# Reshaping a minibinder's interface with an IrrE N-terminal-like domain-containing protein

The starting design was a 65-residue minibinder that laid two helices and their connecting loop against a largely helical surface of its target, an IrrE N-terminal-like domain-containing protein. Structures and outcomes alike came from computation, with nothing measured at the bench.

Target sequence: MVKTVNILGTEYRIEVHKRSEDECMRKNGADGYCSDDGKLIVIADTSEKESFPDMTDIEQSAYRKRLLRHEITHAFLDESGLQHCSSVPMGAWARHEEMVDWIAIQFPKIMKAFQEVGAL

Starting binder: SWIEGLNEAQTLAEIARASSRLIRLFFALVYDTTGEQARLIAEIEQTRQLIADLRDHYQREFENQ

Backbone model:
């Protein structure tokens, strides 16, 4: 089932792909990605036994929700023009003041996006 | 409120502490798989409000004089 989510006024498509069949995930060793050019979020199907052996139903659901939150957060950073700032998660306090302001301002919108896709 | 008694240096220190906490809480929420999202959201909201209150105290008492 394809869903969409509103990221600061831009609609992103959300797709679920088998990790074993998605070239981007296989080559990068990743379980999801966000394409700002394509306005697309892709997450791995956590029920695929080949890729995620020994996960319970609860673990599959929890990890799917984490993947959604992770990729939606990247989409918010992309739409805010802050993608490269998120690649430096630790640093001097001066660099973190902009991250704090961003979190404080965007948090309600990020939560609304998480709610829309059932990622909470 | 305890905020009203803070001097300039104390206010800046509390802002720095709350700021670090906000970053840690936000990423704890993003990566959580243990069902703690509601608690983390509440702590984030409290911390956002604390930062706002501390910054308002700083602006009122130390920047506009």

Along the binder's first helix, L22, I23, F26 and L29 covered a hydrophobic patch that included target V100, I103, F107 and M111. The end of that helix and the loop met target R66, R69 and H70. The second helix ran back across target F107 and reached D101. Each candidate carried one or two replacements in the parent, meaning the best design up to that point.

## R48N and R55M

Binder R48 lay against target A104, F107 and P108 and hydrogen-bonded to the A104 backbone, while binder R55 formed a salt bridge with target D101. The verdict on R48N with R55M was that predicted binding worsened, so the parent was kept. The candidate had no dependable pose. Asparagine has less reach than arginine and methionine cannot form a salt bridge, so either could have been responsible.

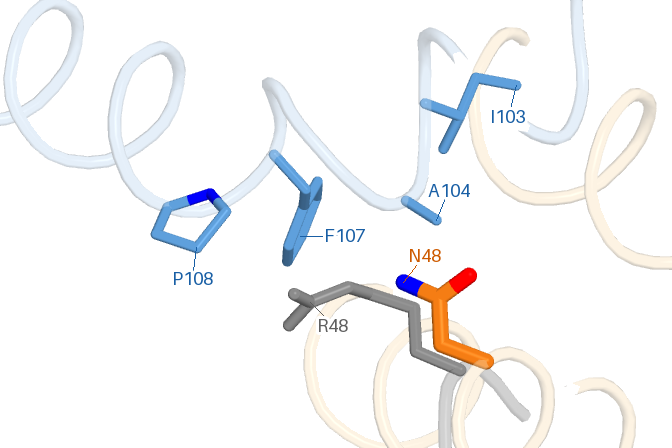
Binder R48N near target I103, A104, F107 and P108, with the old side chain gray, the new one orange and target residues blue. These views use one predicted model apiece and draw its polar contacts as dashes; only those that persist from model to model count as bonds in the text.

## I41N

Binder I41, on the second helix, nestled against target F107, M111 and L120. Swapped into the parent, I41N severely impaired predicted binding and was dropped. No reliable placement emerged. Probably the polar amide had to shed water among these hydrophobic residues without finding hydrogen bonds in return.

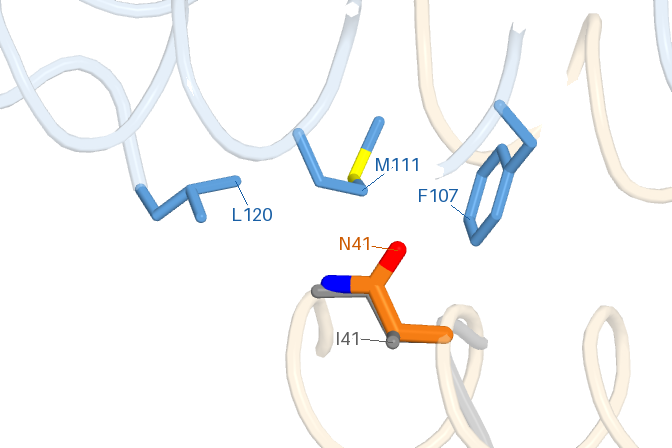
Binder I41N laid onto the parent's pose, beside target F107, M111 and L120.

## F26Y and D32F

Binder F26 sat among target T73, W102, I103, F107 and I110, and the binder's loop residue D32 made a backbone hydrogen bond to target R69. Incorporating F26Y and D32F was predicted to reduce affinity greatly, and neither was kept. The bound arrangement was uncertain. A buried hydroxyl at 26 or a bulky ring disturbing the loop could each explain the loss.

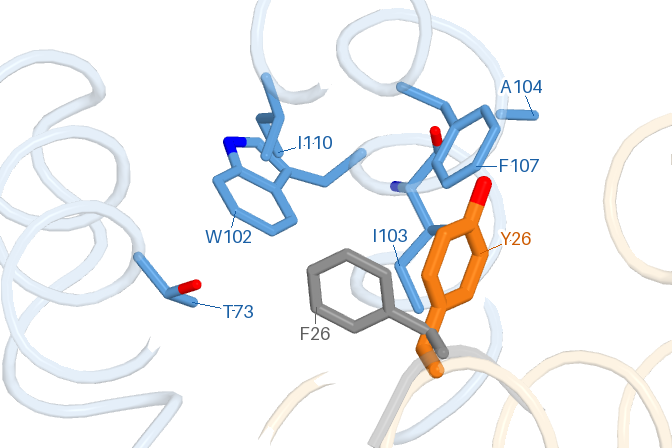
Binder F26Y laid onto the parent's pose, among target T73, W102, I103, A104, F107 and I110.

## S20L

Binder S20, on the first helix, had no lasting contact with the target. Computed against the parent, S20L came out negative for binding and was discarded. The candidate could not be placed with confidence, and the contacts did not explain the result.

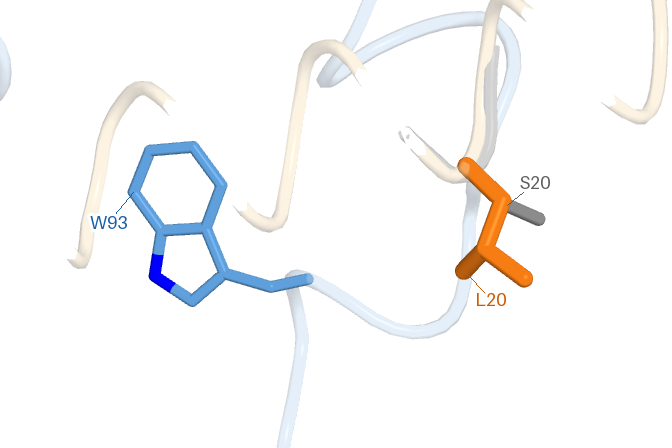
Binder S20L with target W93.

## I44A and E45D

Binder I44 and E45 both leaned on target F107 from the second helix. With I44A and E45D, predicted binding went down sharply, and the parent stood. No clear pose resulted. Shortening both side chains probably uncovered part of the target's ring, and aspartate also suits a helix less well than glutamate.

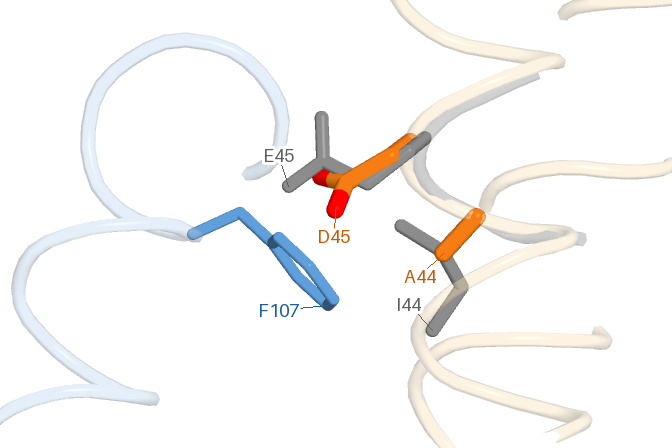
Binder I44A and E45D beside target F107.

## Y31E

Binder Y31, at the end of the first helix, rested against target R66 and H70 and hydrogen-bonded to the histidine. The verdict on Y31E was that predicted binding improved greatly, and this candidate became the parent.

The glutamate kept a hydrogen bond to target H70 and formed a salt bridge with R66. Elsewhere, binder L22 gained contact with target A104, and binder V30 with target R69. The likely explanation was charge: a carboxylate complemented this arginine-rich edge of the site better than a neutral ring did.

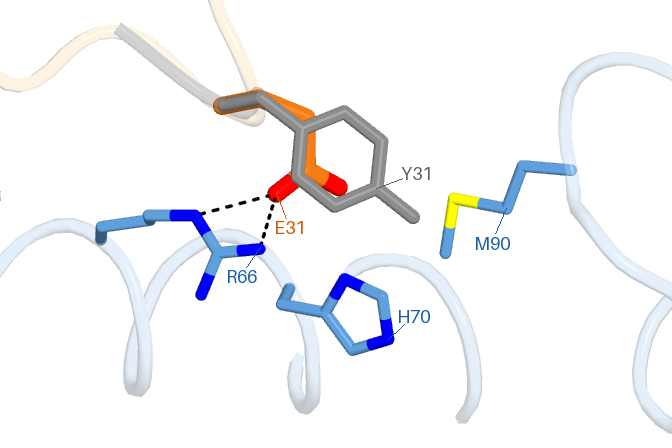
Binder Y31E with target R66, H70 and M90.

## F26M and E31K

Binder F26 occupied the hydrophobic patch around target W102, I103 and F107, while binder E31 engaged target R66 and H70. Swapped into the parent, F26M and E31K badly impaired modelled binding and were set aside. The pose was unresolved. Lysine would have put a positive charge beside target R66, and methionine lacked the broad aromatic face, so both may have contributed.

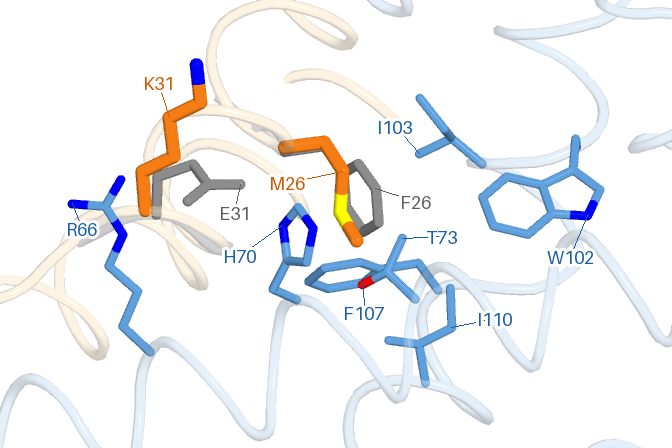
Binder F26M and E31K with target R66, H70, T73, W102, I103, F107 and I110.

## F26Y and F27Y

Next to binder F26 in its hydrophobic seat, binder F27 touched target M90. Incorporating F26Y and F27Y was predicted to cut affinity steeply, so both phenylalanines stayed. No trustworthy complex emerged. F26Y had now appeared in two large losses, which suggested that its surroundings disfavored a hydroxyl, although another replacement accompanied it each time.

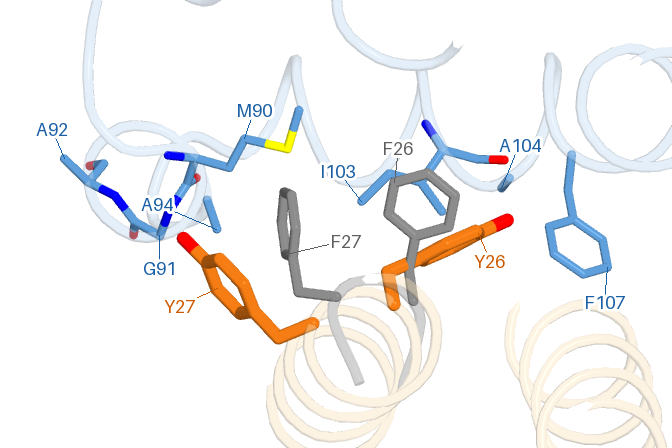
Binder F27Y and F26Y laid onto the parent's pose, near target residues including M90, I103, A104 and F107.

## D32S and Q37N

Binder D32 made its backbone hydrogen bond to target R69, and binder Q37, early in the second helix, lay against target R69 and L120. Computed against the parent, D32S with Q37N was negative for binding, and the pair was dropped.

S32 preserved the hydrogen bond, but N37 only grazed target R69 and L120. Binder V30 also lost its packing against target R69, and binder T33 lost target A62. The shorter reach of asparagine seemed the likelier cause.

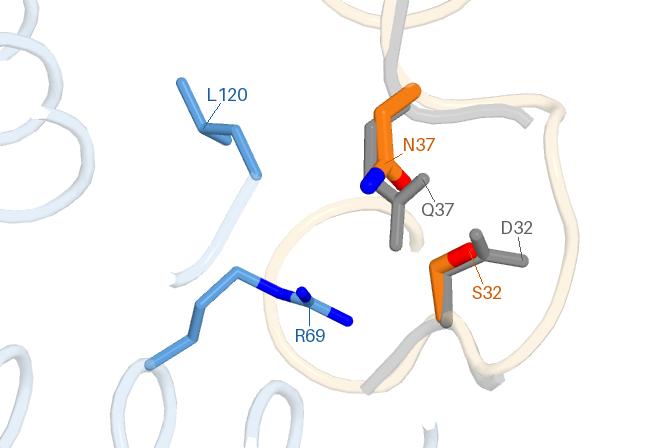
Binder D32S and Q37N with target R69 and L120.

## L22F and Q37F

Binder L22 contacted target I103 and A104, while binder Q37 touched target R69 and L120. With L22F and Q37F, expected binding fell a long way, and the parent was retained. The candidate found no well-defined position. Either rigid ring might have been too bulky for the space it inherited.

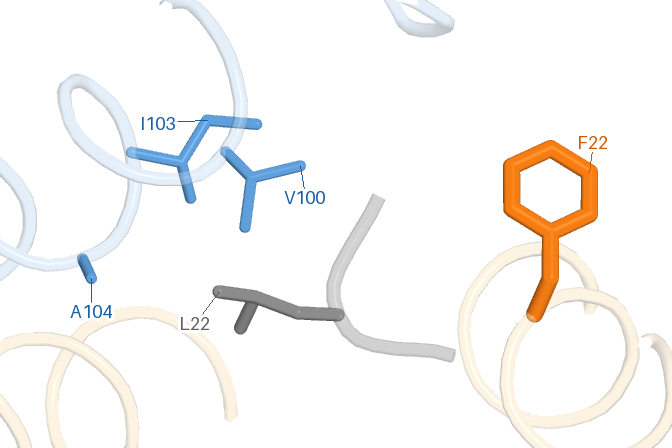
Binder L22F laid onto the parent's pose, beside target V100, I103 and A104.

## S19I and E31Q

Binder S19 touched target V100, and binder E31 paired with target R66 and H70. The verdict on S19I with E31Q was that predicted binding worsened greatly, and neither went forward. There was no secure pose to inspect. Glutamine kept the shape of glutamate without the charge needed for a salt bridge, but crowding by isoleucine at 19 was also possible.

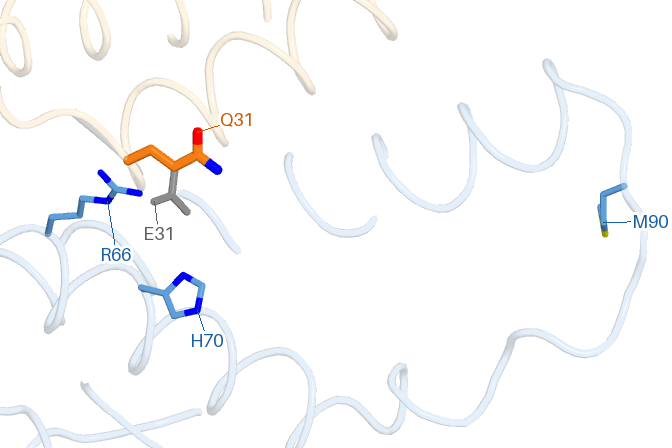
Binder E31Q with target R66, H70 and M90.

## E31D and R48Y

Binder E31 spanned target R66 and H70, while binder R48 lay along target A104, F107 and P108. Swapped into the parent, E31D and R48Y impaired predicted binding and were discarded.

D31 kept the salt bridge to target R66 and made a backbone hydrogen bond to it, but lost H70. Y48 touched only target A104. Contacts shifted elsewhere too: binder L22 traded target A104 for V100, binder I23 gained target H96, and binder S19 and E45 left target V100 and F107, respectively. The shorter acid and the thinner cover on F107 were both plausible costs.

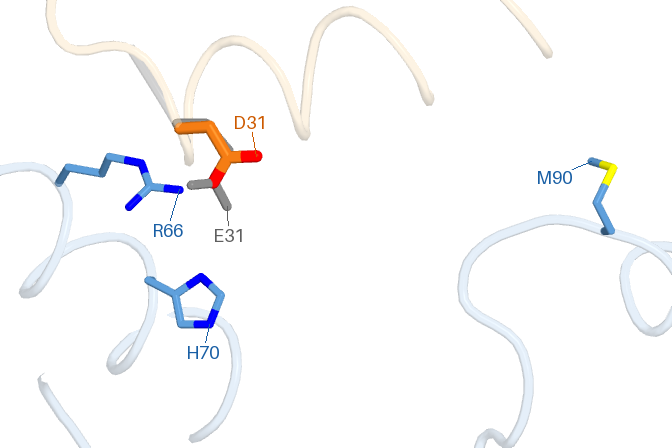
Binder E31D with target R66, H70 and M90.

## I44F

Binder I44 rested on target F107. Incorporating I44F was predicted to reduce affinity, so isoleucine stayed. The new ring reached target I103 as well as F107, and binder I23 gained target H96. However, binder L22 lost target I103 and A104, and binder S19 lost target V100. The larger side chain apparently won its extra contact by displacing the first helix's packing.

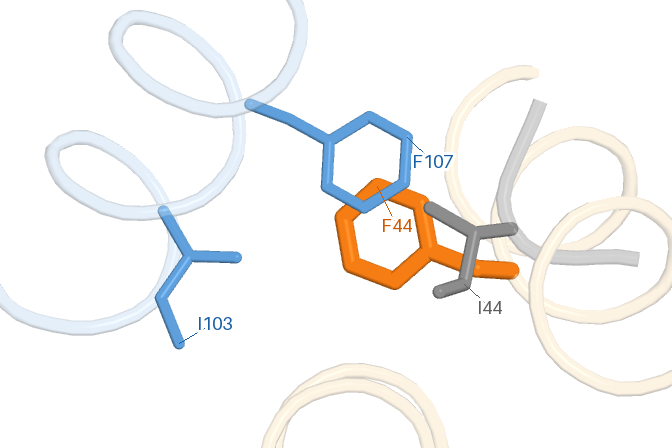
Binder I44F beside target I103 and F107.

## L22S and E45A

Binder L22 covered target I103 and A104, and binder E45 flanked target F107. With L22S and E45A, predicted binding dropped sharply, and the parent stood. The binding mode was unclear. Both replacements removed carbon atoms from beside the hydrophobic patch, which probably left it poorly covered.

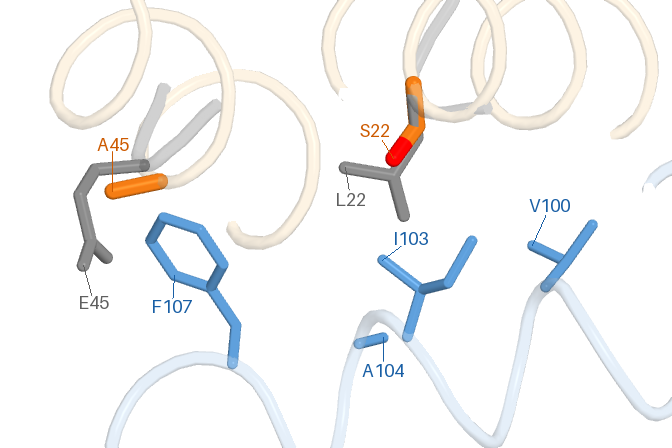
Binder L22S and E45A laid onto the parent's pose, with target V100, I103, A104 and F107.

## F26I and F27V

Binder F26 reached target T73, W102, I103, F107 and I110, and binder F27 met target M90. Computed against the parent, F26I with F27V was strongly negative for binding and was not kept. No convincing pose appeared. These shorter, β-branched side chains probably could not fill the space left by the rings, and valine is also less comfortable in a helix.

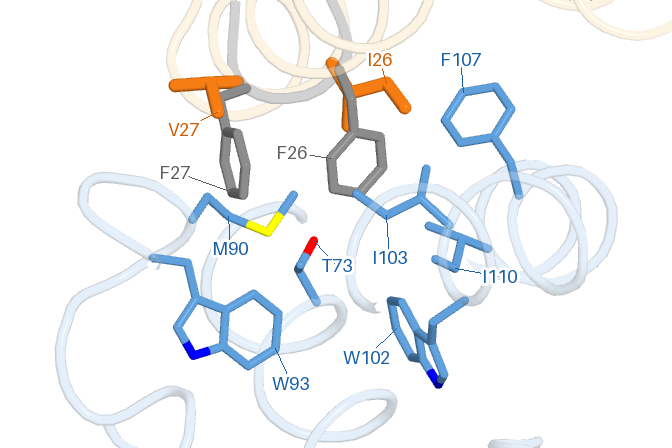
Binder F26I and F27V with target T73, M90, W93, W102, I103, F107 and I110.

## T33W and I44Y

Binder T33, in the loop, touched target A62 and R66, while binder I44 sat on target F107. The verdict on T33W with I44Y was much weaker predicted binding, and both were dropped. The candidate's position was uncertain. Tyrosine may have crowded its neighbors as phenylalanine seemed to at 44, although the large tryptophan could also have obstructed the loop.

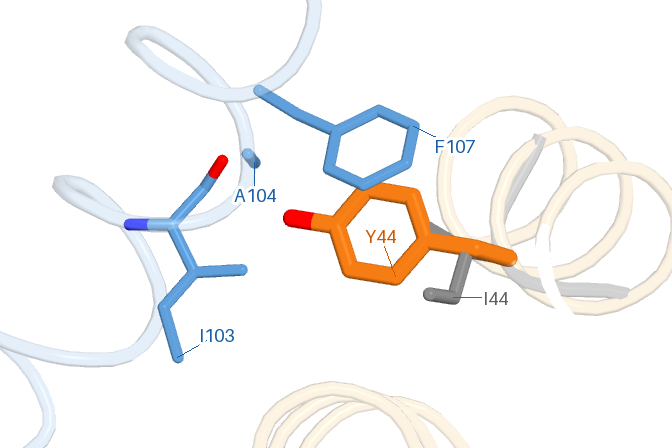
Binder I44Y laid onto the parent's pose, near target I103, A104 and F107.

## L29M and R48I

Binder L29 touched target F107 and M111 and made a backbone hydrogen bond to R69. Binder R48 lay along target A104, F107 and P108, hydrogen-bonding to the A104 backbone. Swapped into the parent, L29M and R48I boosted predicted binding, and both were carried forward alongside Y31E.

M29 kept the backbone bond and contacted target M111 and F114, leaving F107. I48 still covered target A104 and F107, without the hydrogen bond or the P108 contact. Binder L22 moved from target A104 to V100, while binder S19 lost target V100 and binder V30 lost target H70. Flexible methionine may have reached further into the hydrophobic surface, and isoleucine may have offered packing without the cost of desolvating a charge. Neither was tested alone, so the gain belonged to the pair.

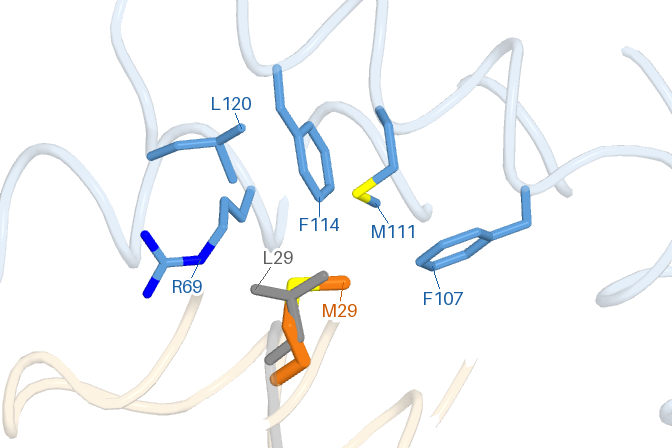
Binder L29M with target R69, F107, M111, F114 and L120.

## M29E

Binder M29 lay against target M111 and F114, with its backbone hydrogen bond to R69. Incorporating M29E was predicted to reduce affinity drastically, and methionine was retained. No reliable pose was found. Although target R69 was nearby, this side chain faced hydrophobic residues, where burying a carboxylate was probably costly.

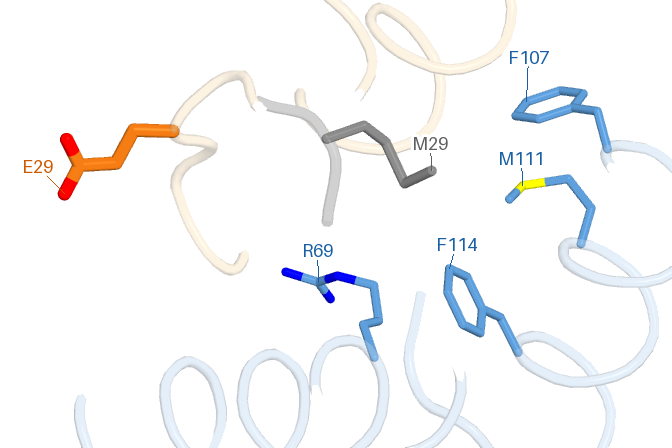
Binder M29E laid onto the parent's pose, with target R69, F107, M111 and F114.

## D32S

Binder D32 engaged target R69 through a backbone hydrogen bond. Computed against the parent, D32S was essentially flat for binding, and aspartate stayed. Serine kept the bond, and binder Q37 picked up contact with target L120. The acidic side chain therefore seemed dispensable. This also pointed toward Q37N as the cause of the earlier paired loss, although the parent then was different.

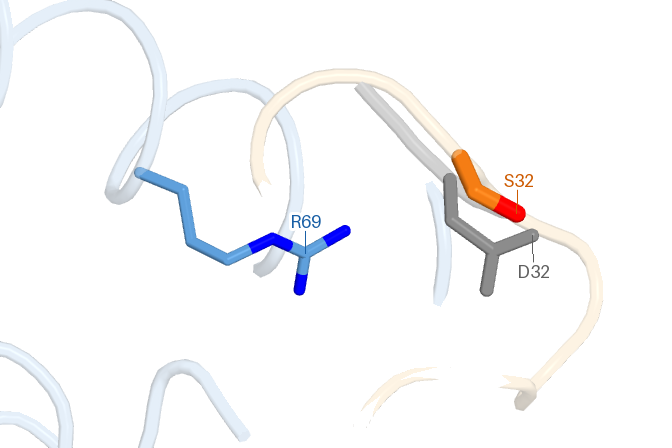
Binder D32S beside target R69.

## The resulting design and what the target favored

The best design carried L29M, Y31E and R48I. It had a confidently modelled interface and was predicted to bind far better than the start.

Final binder: SWIEGLNEAQTLAEIARASSRLIRLFFAMVEDTTGEQARLIAEIEQTIQLIADLRDHYQREFENQ

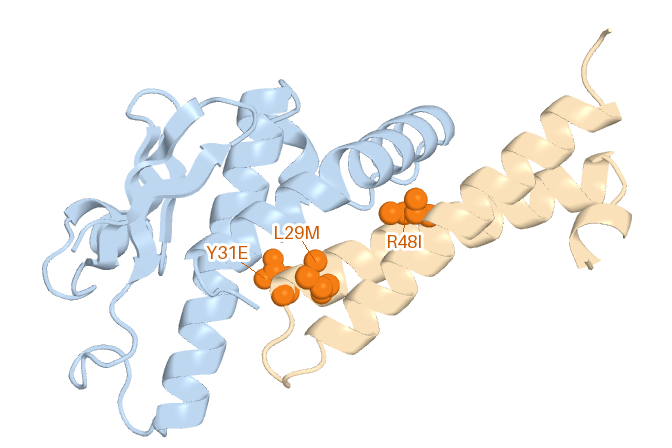
The whole final complex, with the target pale blue, the binder pale orange and the side chains changed by L29M, Y31E and R48I as orange spheres.

The predictions favored a closely fitted hydrophobic center. Binder F26 sat among target T73, W102, I103, F107 and I110, and every candidate that replaced it fared much worse, though always with a second replacement. Binder L22, I23, F27 and I51 covered the area around target M99 and V100, while binder I41, I44, E45 and I48 surrounded target F107. Single replacements supported nonpolar side chains at binder 29 and 41, and isoleucine over a larger ring at 44. Methionine at 29 and isoleucine at 48 were favored as a pair.

At the polar edge, the predictions favored glutamate at binder 31, with the charge to pair with target R66 and the length to reach H70. Binder residues 29, 30 and 32 held target R69 through backbone hydrogen bonds, and either aspartate or serine served at 32. Binder Q37 against target R69 and the salt bridge from binder R55 to target D101 also looked worth preserving, on evidence from paired replacements only.

The changes to avoid, by these predictions, were polar or charged groups facing the hydrophobic patch, shorter side chains around target F107, added aromatic bulk where smaller residues already fitted, leucine at binder 20, and loss of the negative charge opposite target R66.